The target was a bacterial asparaginase, or possibly one domain of it.

Target sequence: MINASNKTKLVVCLSGGTIVKGSLNIRKYNRLSDYLNSQEADHFLTIYDAAMTGSKDKVVIINRNHIVWATPEK

Starting minibinder sequence: SPKQVVIILDKRENKITEEVIRRLMRFLKRRGITPTRVERSGGVIWIEFNLGPDEEEEEFVEAVIRILESN

All structures and binding outcomes here were predicted, and none was measured in an experiment.

Round 1 made the substitutions G43D and V61A in the starting binder. Its loop residue Gly43 had no steady contact with the target, while Val61, on its second helix, rested against target Thr46 and Ile61. Introducing the pair was predicted to raise binding, and this variant became the parent, the design on which further substitutions were made. Ala61 kept only the Thr46 contact and Asp43 stayed off the target, but binder Leu9 and Ile65 now reached target Phe44, and binder Arg12 hydrogen-bonded to target Ser15. A smaller side chain at 61 may have let the helix settle better, although neither substitution was tested alone.

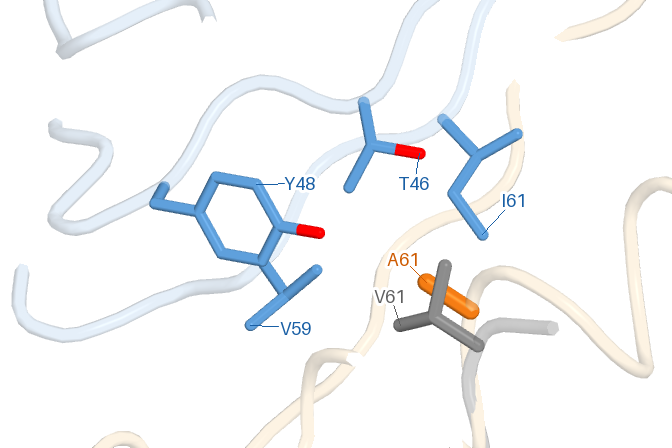
V61A beside target Thr46 and Ile61, with the old side chain in gray, the new one in orange and target residues in blue. Here and below, any dashes link polar atoms that lie close in one sampled model; the description keeps to bonds found in a majority of the models.

Round 2 combined Q4E, I7V and E58R. In the parent, Gln4 hydrogen-bonded to target Lys58, Ile7 touched target Ile61, and Glu58 formed a salt bridge with target Lys7 while leaning on Tyr48. The variant's modelled grip was looser than before, so the parent was kept. Glu4 gained a salt bridge to target Lys58, but Arg58 put a positive charge near target Lys7. That repulsion plausibly outweighed the new attraction.

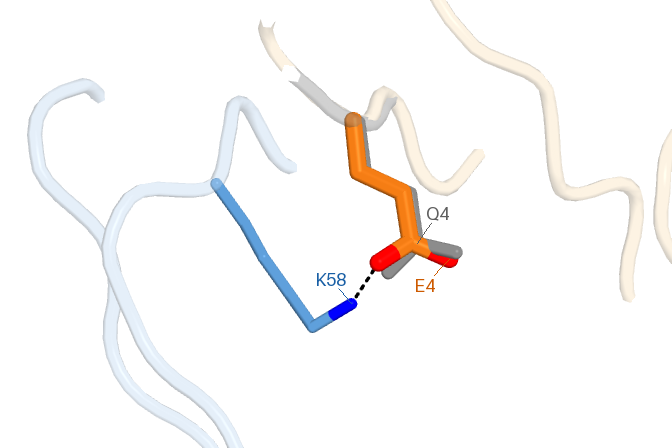
Q4E beside target Lys58.

Round 3 tried V6I, I7V and L9A on the binder's first strand. Val6 touched target Lys58 and made backbone hydrogen bonds with Val59 and Ile61; Ile7 and Leu9 lay against target Ile61 and Phe44, respectively. Predicted affinity worsened, and the variant was dropped. All three positions kept their partners, but contacts with target Leu14, Ser15 and His66 were lost elsewhere. Alanine probably covered the Phe44 ring less well than leucine had.

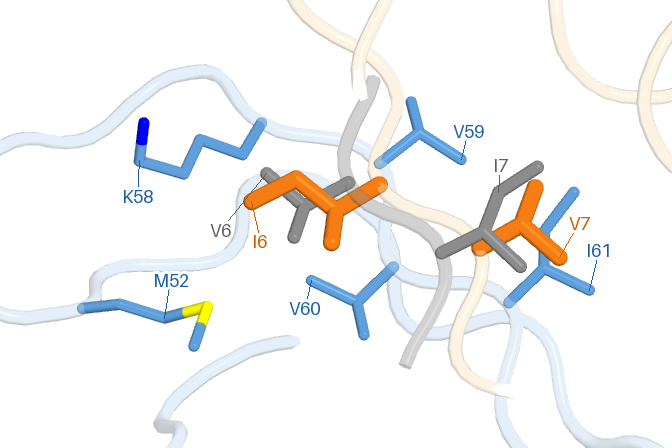
V6I and I7V with target Met52 and Lys58 through Ile61.

Round 4 joined I7V and L9A to A61I. The parent's Ile7, Leu9 and Ala61 touched target Ile61, Phe44 and Thr46, respectively. Computed binding after these substitutions was much weaker, and the parent stayed. The binder's new Ile61 reached target Thr46, Val59 and Ile61, yet Ala9 only grazed target Phe44 and binder Ile65 left it. Bulk at 61 may have propped the helix away from that ring, so that extra local contact came at a cost elsewhere.

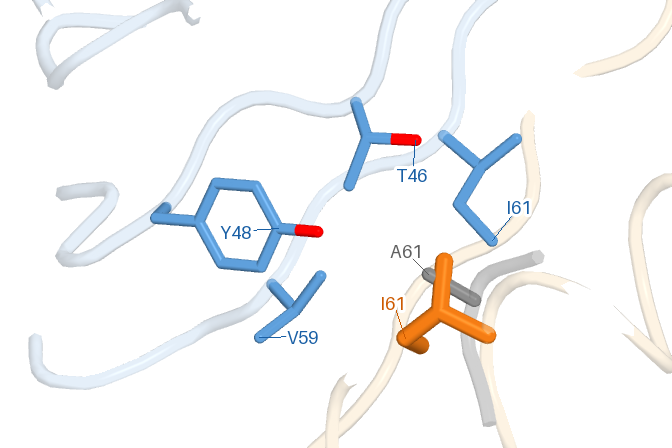
A61I among target Thr46, Tyr48, Val59 and Ile61.

Round 5 introduced Q4W, L68W and E69N. Binder Gln4 bonded to target Lys58 and the backbone of Val59, while binder Leu68 and Glu69 both lay against target Phe44. The calculations indicated that this set strongly disfavored complex formation, and it was discarded. The binder shifted, with Trp4 lying on target Val59 and Ile61, and binder Val5 taking over the backbone bonds of Val6. The large tryptophans may have pushed the paired strands out of register.

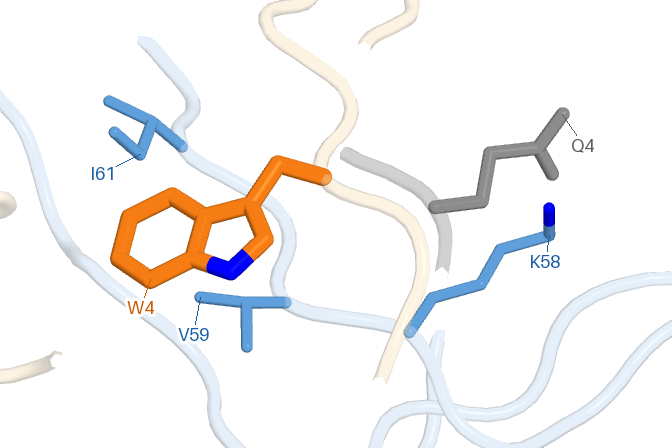
Q4W with target Lys58, Val59 and Ile61.

Round 6 made L68A and E69L, replacing the same two helix residues that rested on target Phe44. In the computational screen, the pair was predicted to weaken binding and was not retained. Both new residues still touched Phe44, and Leu69 also reached target His43, but binder Ile16 lost its contact with Phe44. Thinner hydrophobic cover over the ring was a plausible cause.

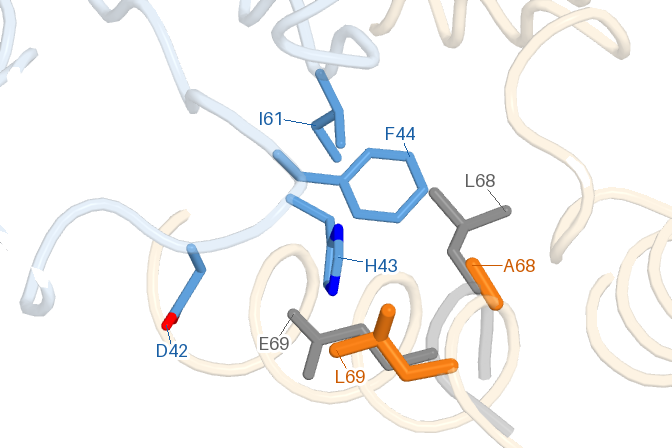
L68A and E69L near target Asp42, His43, Phe44 and Ile61.

Round 7 paired I8L with E57Q. Binder Ile8 touched target Leu14 and bonded to the backbone of Ile61, while binder Glu57 lay against target Tyr48 and Val59. Introducing these substitutions was predicted to lower binding sharply, so the parent stood. Leu8 kept the backbone bond but lost Leu14, and Gln57 kept Val59 but lost Tyr48. Both changes looked conservative, yet moving a branch point or removing a charge could have disturbed a close fit.

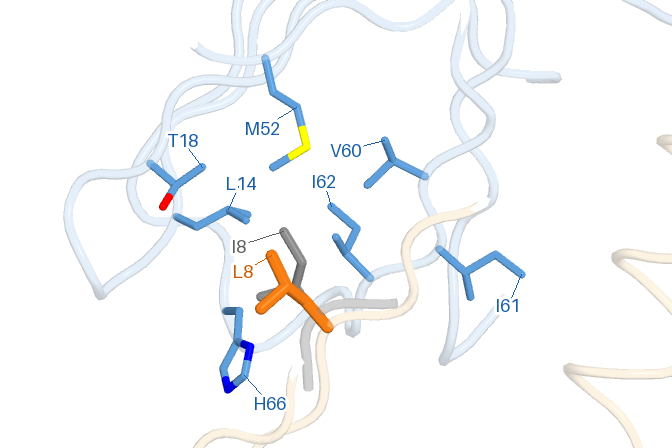
I8L among target Leu14, Ile61, Ile62 and His66.

Round 8 tested K15E, E57V and I65L. In the parent, Lys15 hydrogen-bonded to target His43, Glu57 touched target Tyr48 and Val59, and Ile65 met target Phe44. This variant's predicted grip was looser than the parent's, and it was set aside. Glu15 found no steady partner, Val57 held only Tyr48, and Leu65 remained on Phe44. The lost hydrogen bond and the shorter reach at 57 may both have contributed.

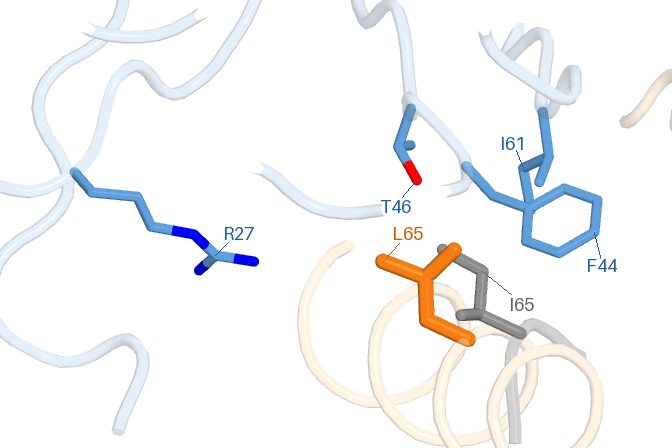
I65L with target Arg27, Phe44, Thr46 and Ile61.

Round 9 brought in V6Y and E69N. Binder Val6 sat against target Lys58 within the strand pairing, and binder Glu69 touched target Phe44. Computed affinity worsened greatly, leaving the parent in place. Tyr6 preserved the backbone bonds and added target Met52, and Asn69 still met Phe44. However, the binder's Ile8, Trp46 and Glu57 lost target Leu14, Thr18 and Tyr48, respectively. Making room for tyrosine may have unsettled its surroundings, though E69N could also have been responsible.

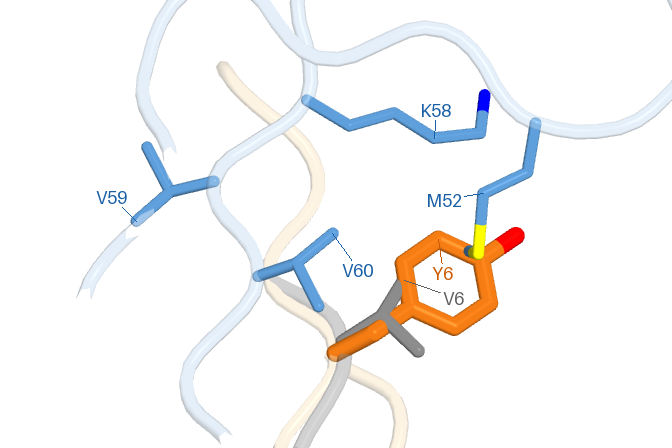
V6Y beside target Met52, Lys58, Val59 and Val60.

Round 10 combined I8V, E58R and A61V. The parent's Ile8 touched target Leu14, its Glu58 engaged target Lys7 and Tyr48, and its Ala61 rested on target Thr46. Modelled binding afterward was far weaker, and none of the three was kept. Val8 traded Leu14 for target His66 and added a backbone bond to Asn63, Val61 regained target Ile61, and Arg58 held no steady contact. Losing the salt bridge and restoring bulk at 61 were both likely costs.

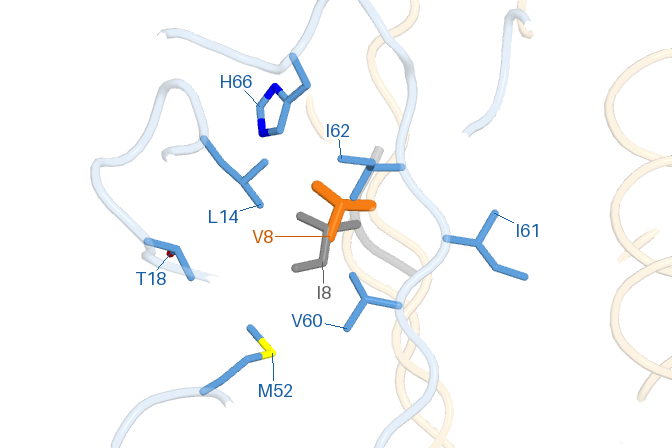
I8V among target Leu14, Ile61, Ile62 and His66.

Round 11 made P2K, Q4L and V64N. Binder Pro2 had no regular partner, Gln4 hydrogen-bonded to target Lys58, and Val64 covered target Ile61. The calculations indicated that the trio heavily disfavored complex formation, so it was dropped. Lys2 merely brushed target Asp57, Leu4 kept its backbone pairing but lost the bond to Lys58, and Asn64 scarcely reached Ile61. The likely problem was mismatched polarity, with a hydrocarbon facing lysine and an amide facing isoleucine.

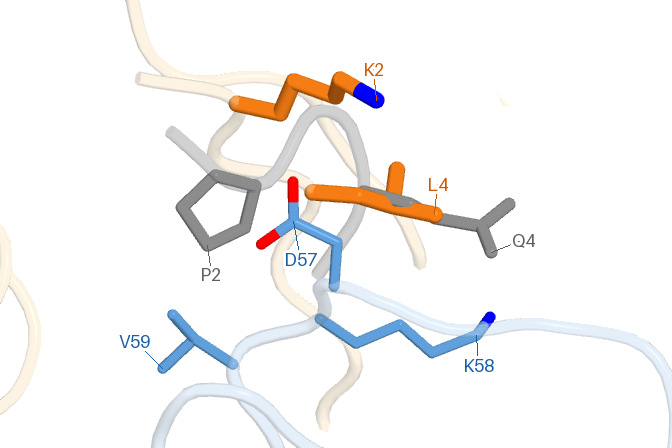
P2K and Q4L near target Asp57, Lys58 and Val59.

Round 12 changed a binder loop with R12E and K15R. Arg12 had hydrogen-bonded to target Ser15, and Lys15 to target His43. The screen predicted that the pair would weaken binding, and the parent was retained. Neither Glu12 nor Arg15 made a lasting contact with the target. Those lost bonds may explain the decline; keeping a positive charge at 15 was not enough to preserve its contact in this variant.

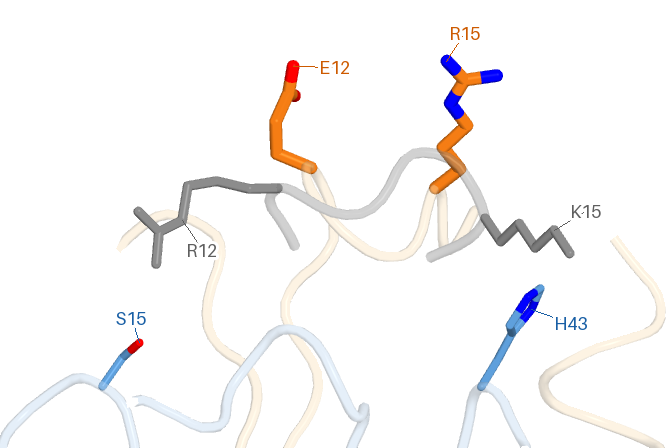
R12E and K15R with target Ser15 and His43.

Round 13 tried V6T, I7R and E69H. Binder Val6 paired with the backbone of target Val59 and Ile61, Ile7 lay on target Ile61, and Glu69 touched target Phe44. Introducing all three was expected to lower binding greatly, and they were discarded. The binder could not be placed on the target with confidence, so there were no new contacts to interpret. Polar and charged side chains may have been poorly tolerated in the hydrophobic middle of the pairing strand.

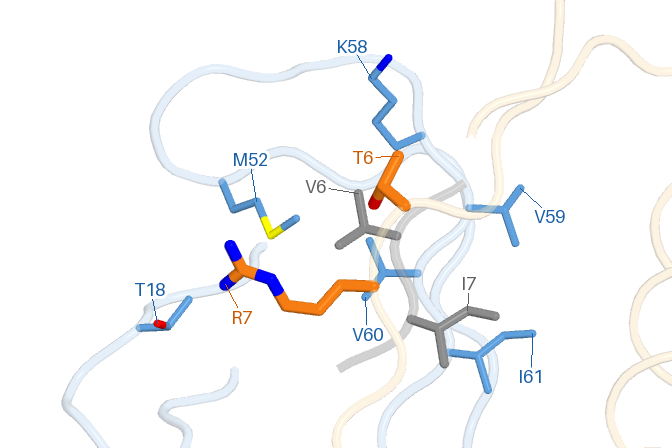
V6T and I7R with target Thr18, Met52 and Lys58 through Ile61.

Round 14 paired E13Q with E57K. Binder Glu13 only skimmed target His43, Asn63 and Asn65, whereas Glu57 rested on target Tyr48 and Val59. The variant's computed grip was much looser than before, and the parent carried on. Gln13 gained a hydrogen bond to target His66, but Lys57 lost Tyr48, and binder Leu9 left target Phe44. Each replacement tried at 57 had kept just one of glutamate's two partners, suggesting that glutamate fitted this spot best.

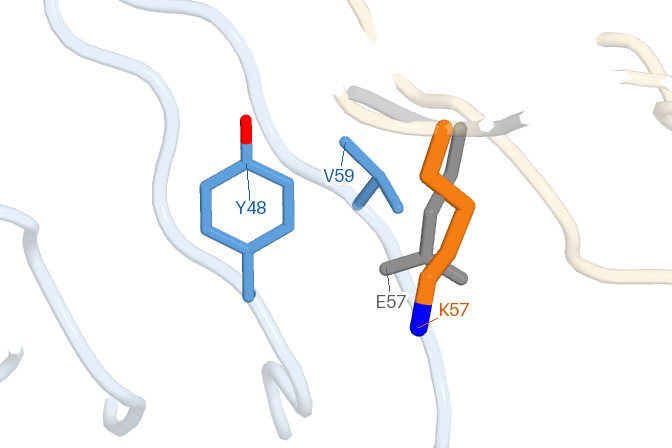
E57K beside target Tyr48 and Val59.

Round 15 introduced L9F and A61V, where the parent's Leu9 touched target Phe44 and its Ala61 touched target Thr46. Predicted affinity worsened markedly, and the pair was not adopted. Phe9 stayed on Phe44 and Val61 added target Ile61, while binder Asp10 lost target Asn63 and His66. Crowding was a reasonable inference, since every variant that enlarged Ala61 had fared badly, though always alongside other substitutions.

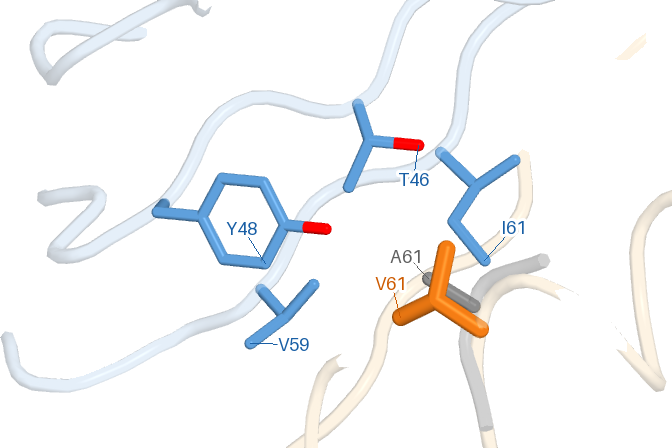
A61V among target Thr46, Tyr48, Val59 and Ile61.

Round 16 combined V5N, E58K and V64R. Binder Val5 lightly touched target Val59 and Ile61, Glu58 formed the salt bridge to target Lys7, and Val64 lay on target Ile61. Binding after these substitutions was predicted to be far weaker, so the parent remained. No reliable arrangement of the complex emerged. Lysine would presumably have repelled target Lys7, and arginine would have been costly to bury against isoleucine.

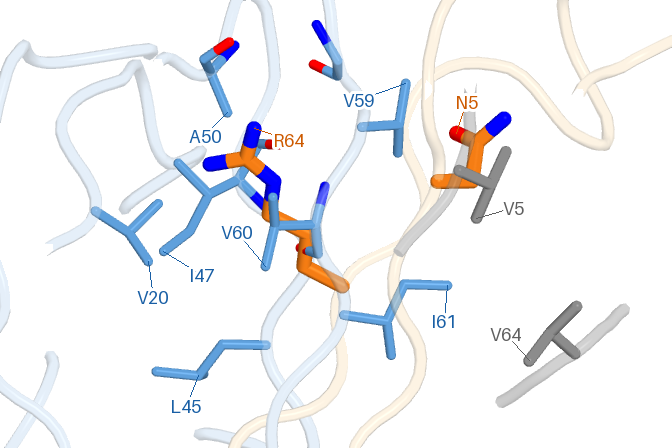
V5N and V64R, laid onto the parent's pose, with target residues including Leu45, Val59 and Ile61.

Round 17 made V6I, I7V and D10Q. In the parent, Val6 touched target Lys58, Ile7 touched target Ile61, and Asp10 made a backbone hydrogen bond to target Asn63 while resting on His66. The calculations indicated that this set favored complex formation, and it became the new parent. Ile6 and Val7 preserved their positions' contacts, and Gln10 kept only His66. Binder Ile8 traded target Leu14 for Ile62, and binder Asn14 settled on target Phe44 and Asn63, although the bonds to target Ser15 and His43 disappeared. These contacts did not clearly explain the gain. Round 3 had shared V6I and I7V, so the difference lay in keeping Leu9, adding Gln10, or both.

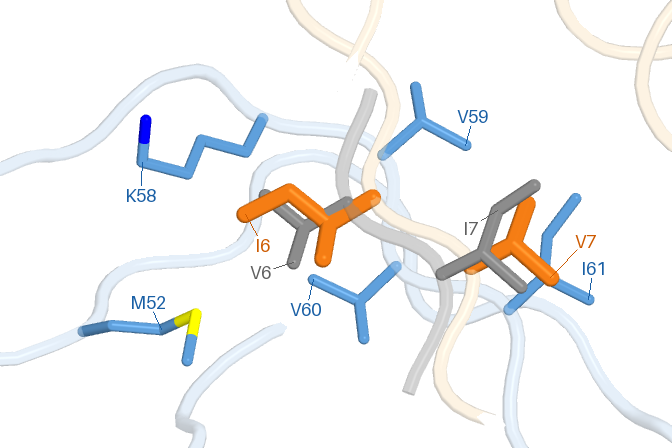
V6I and I7V beside target Met52 and Lys58 through Ile61.

The round 17 design was the best overall. It carried V6I, I7V, D10Q, G43D and V61A, had a confidently modelled interface, and was predicted to bind far better than the starting design.

Final sequence: SPKQVIVILQKRENKITEEVIRRLMRFLKRRGITPTRVERSGDVIWIEFNLGPDEEEEEFAEAVIRILESN

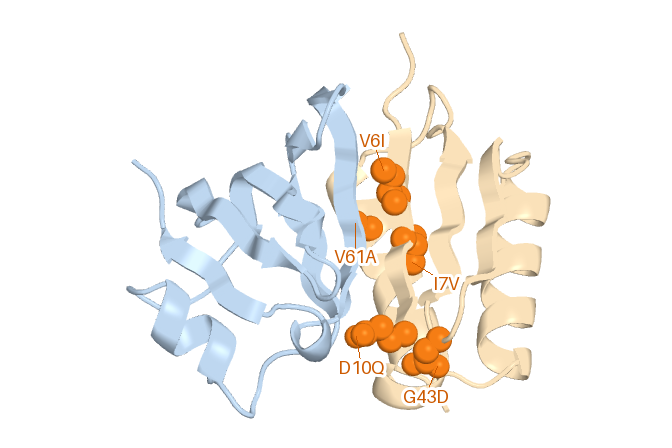
The whole final complex, with the target in pale blue, the binder in pale orange and the side chains that differ from the start as orange spheres.

The predictions favored a binder whose first strand paired with the backbone of target Val59 and Ile61 through positions 4, 6 and 8. On that strand they favored Gln4 to bond with target Lys58, valine or isoleucine at 6 and 7, isoleucine at 8, and, in the best design, Gln10 against target His66. They also favored generous cover of target Phe44 by the binder's hydrophobic Leu9, Ile16, Ile65 and Leu68, with Glu69 hydrogen-bonding to the target backbone alongside. Along the binder's helix, the preferred pattern was Glu57 against target Tyr48 and Val59, Glu58 opposite target Lys7, a small Ala61 on target Thr46, and a nonpolar Val64 on target Ile61.

Because substitutions always came in groups, each of these preferences remained an inference. With that caution, the predictions favored avoiding aromatic bulk on the pairing strand, larger side chains at binder position 61, alanine at 9 or 68, polar or charged residues at 7 and 64, and positive charge at 57 or 58.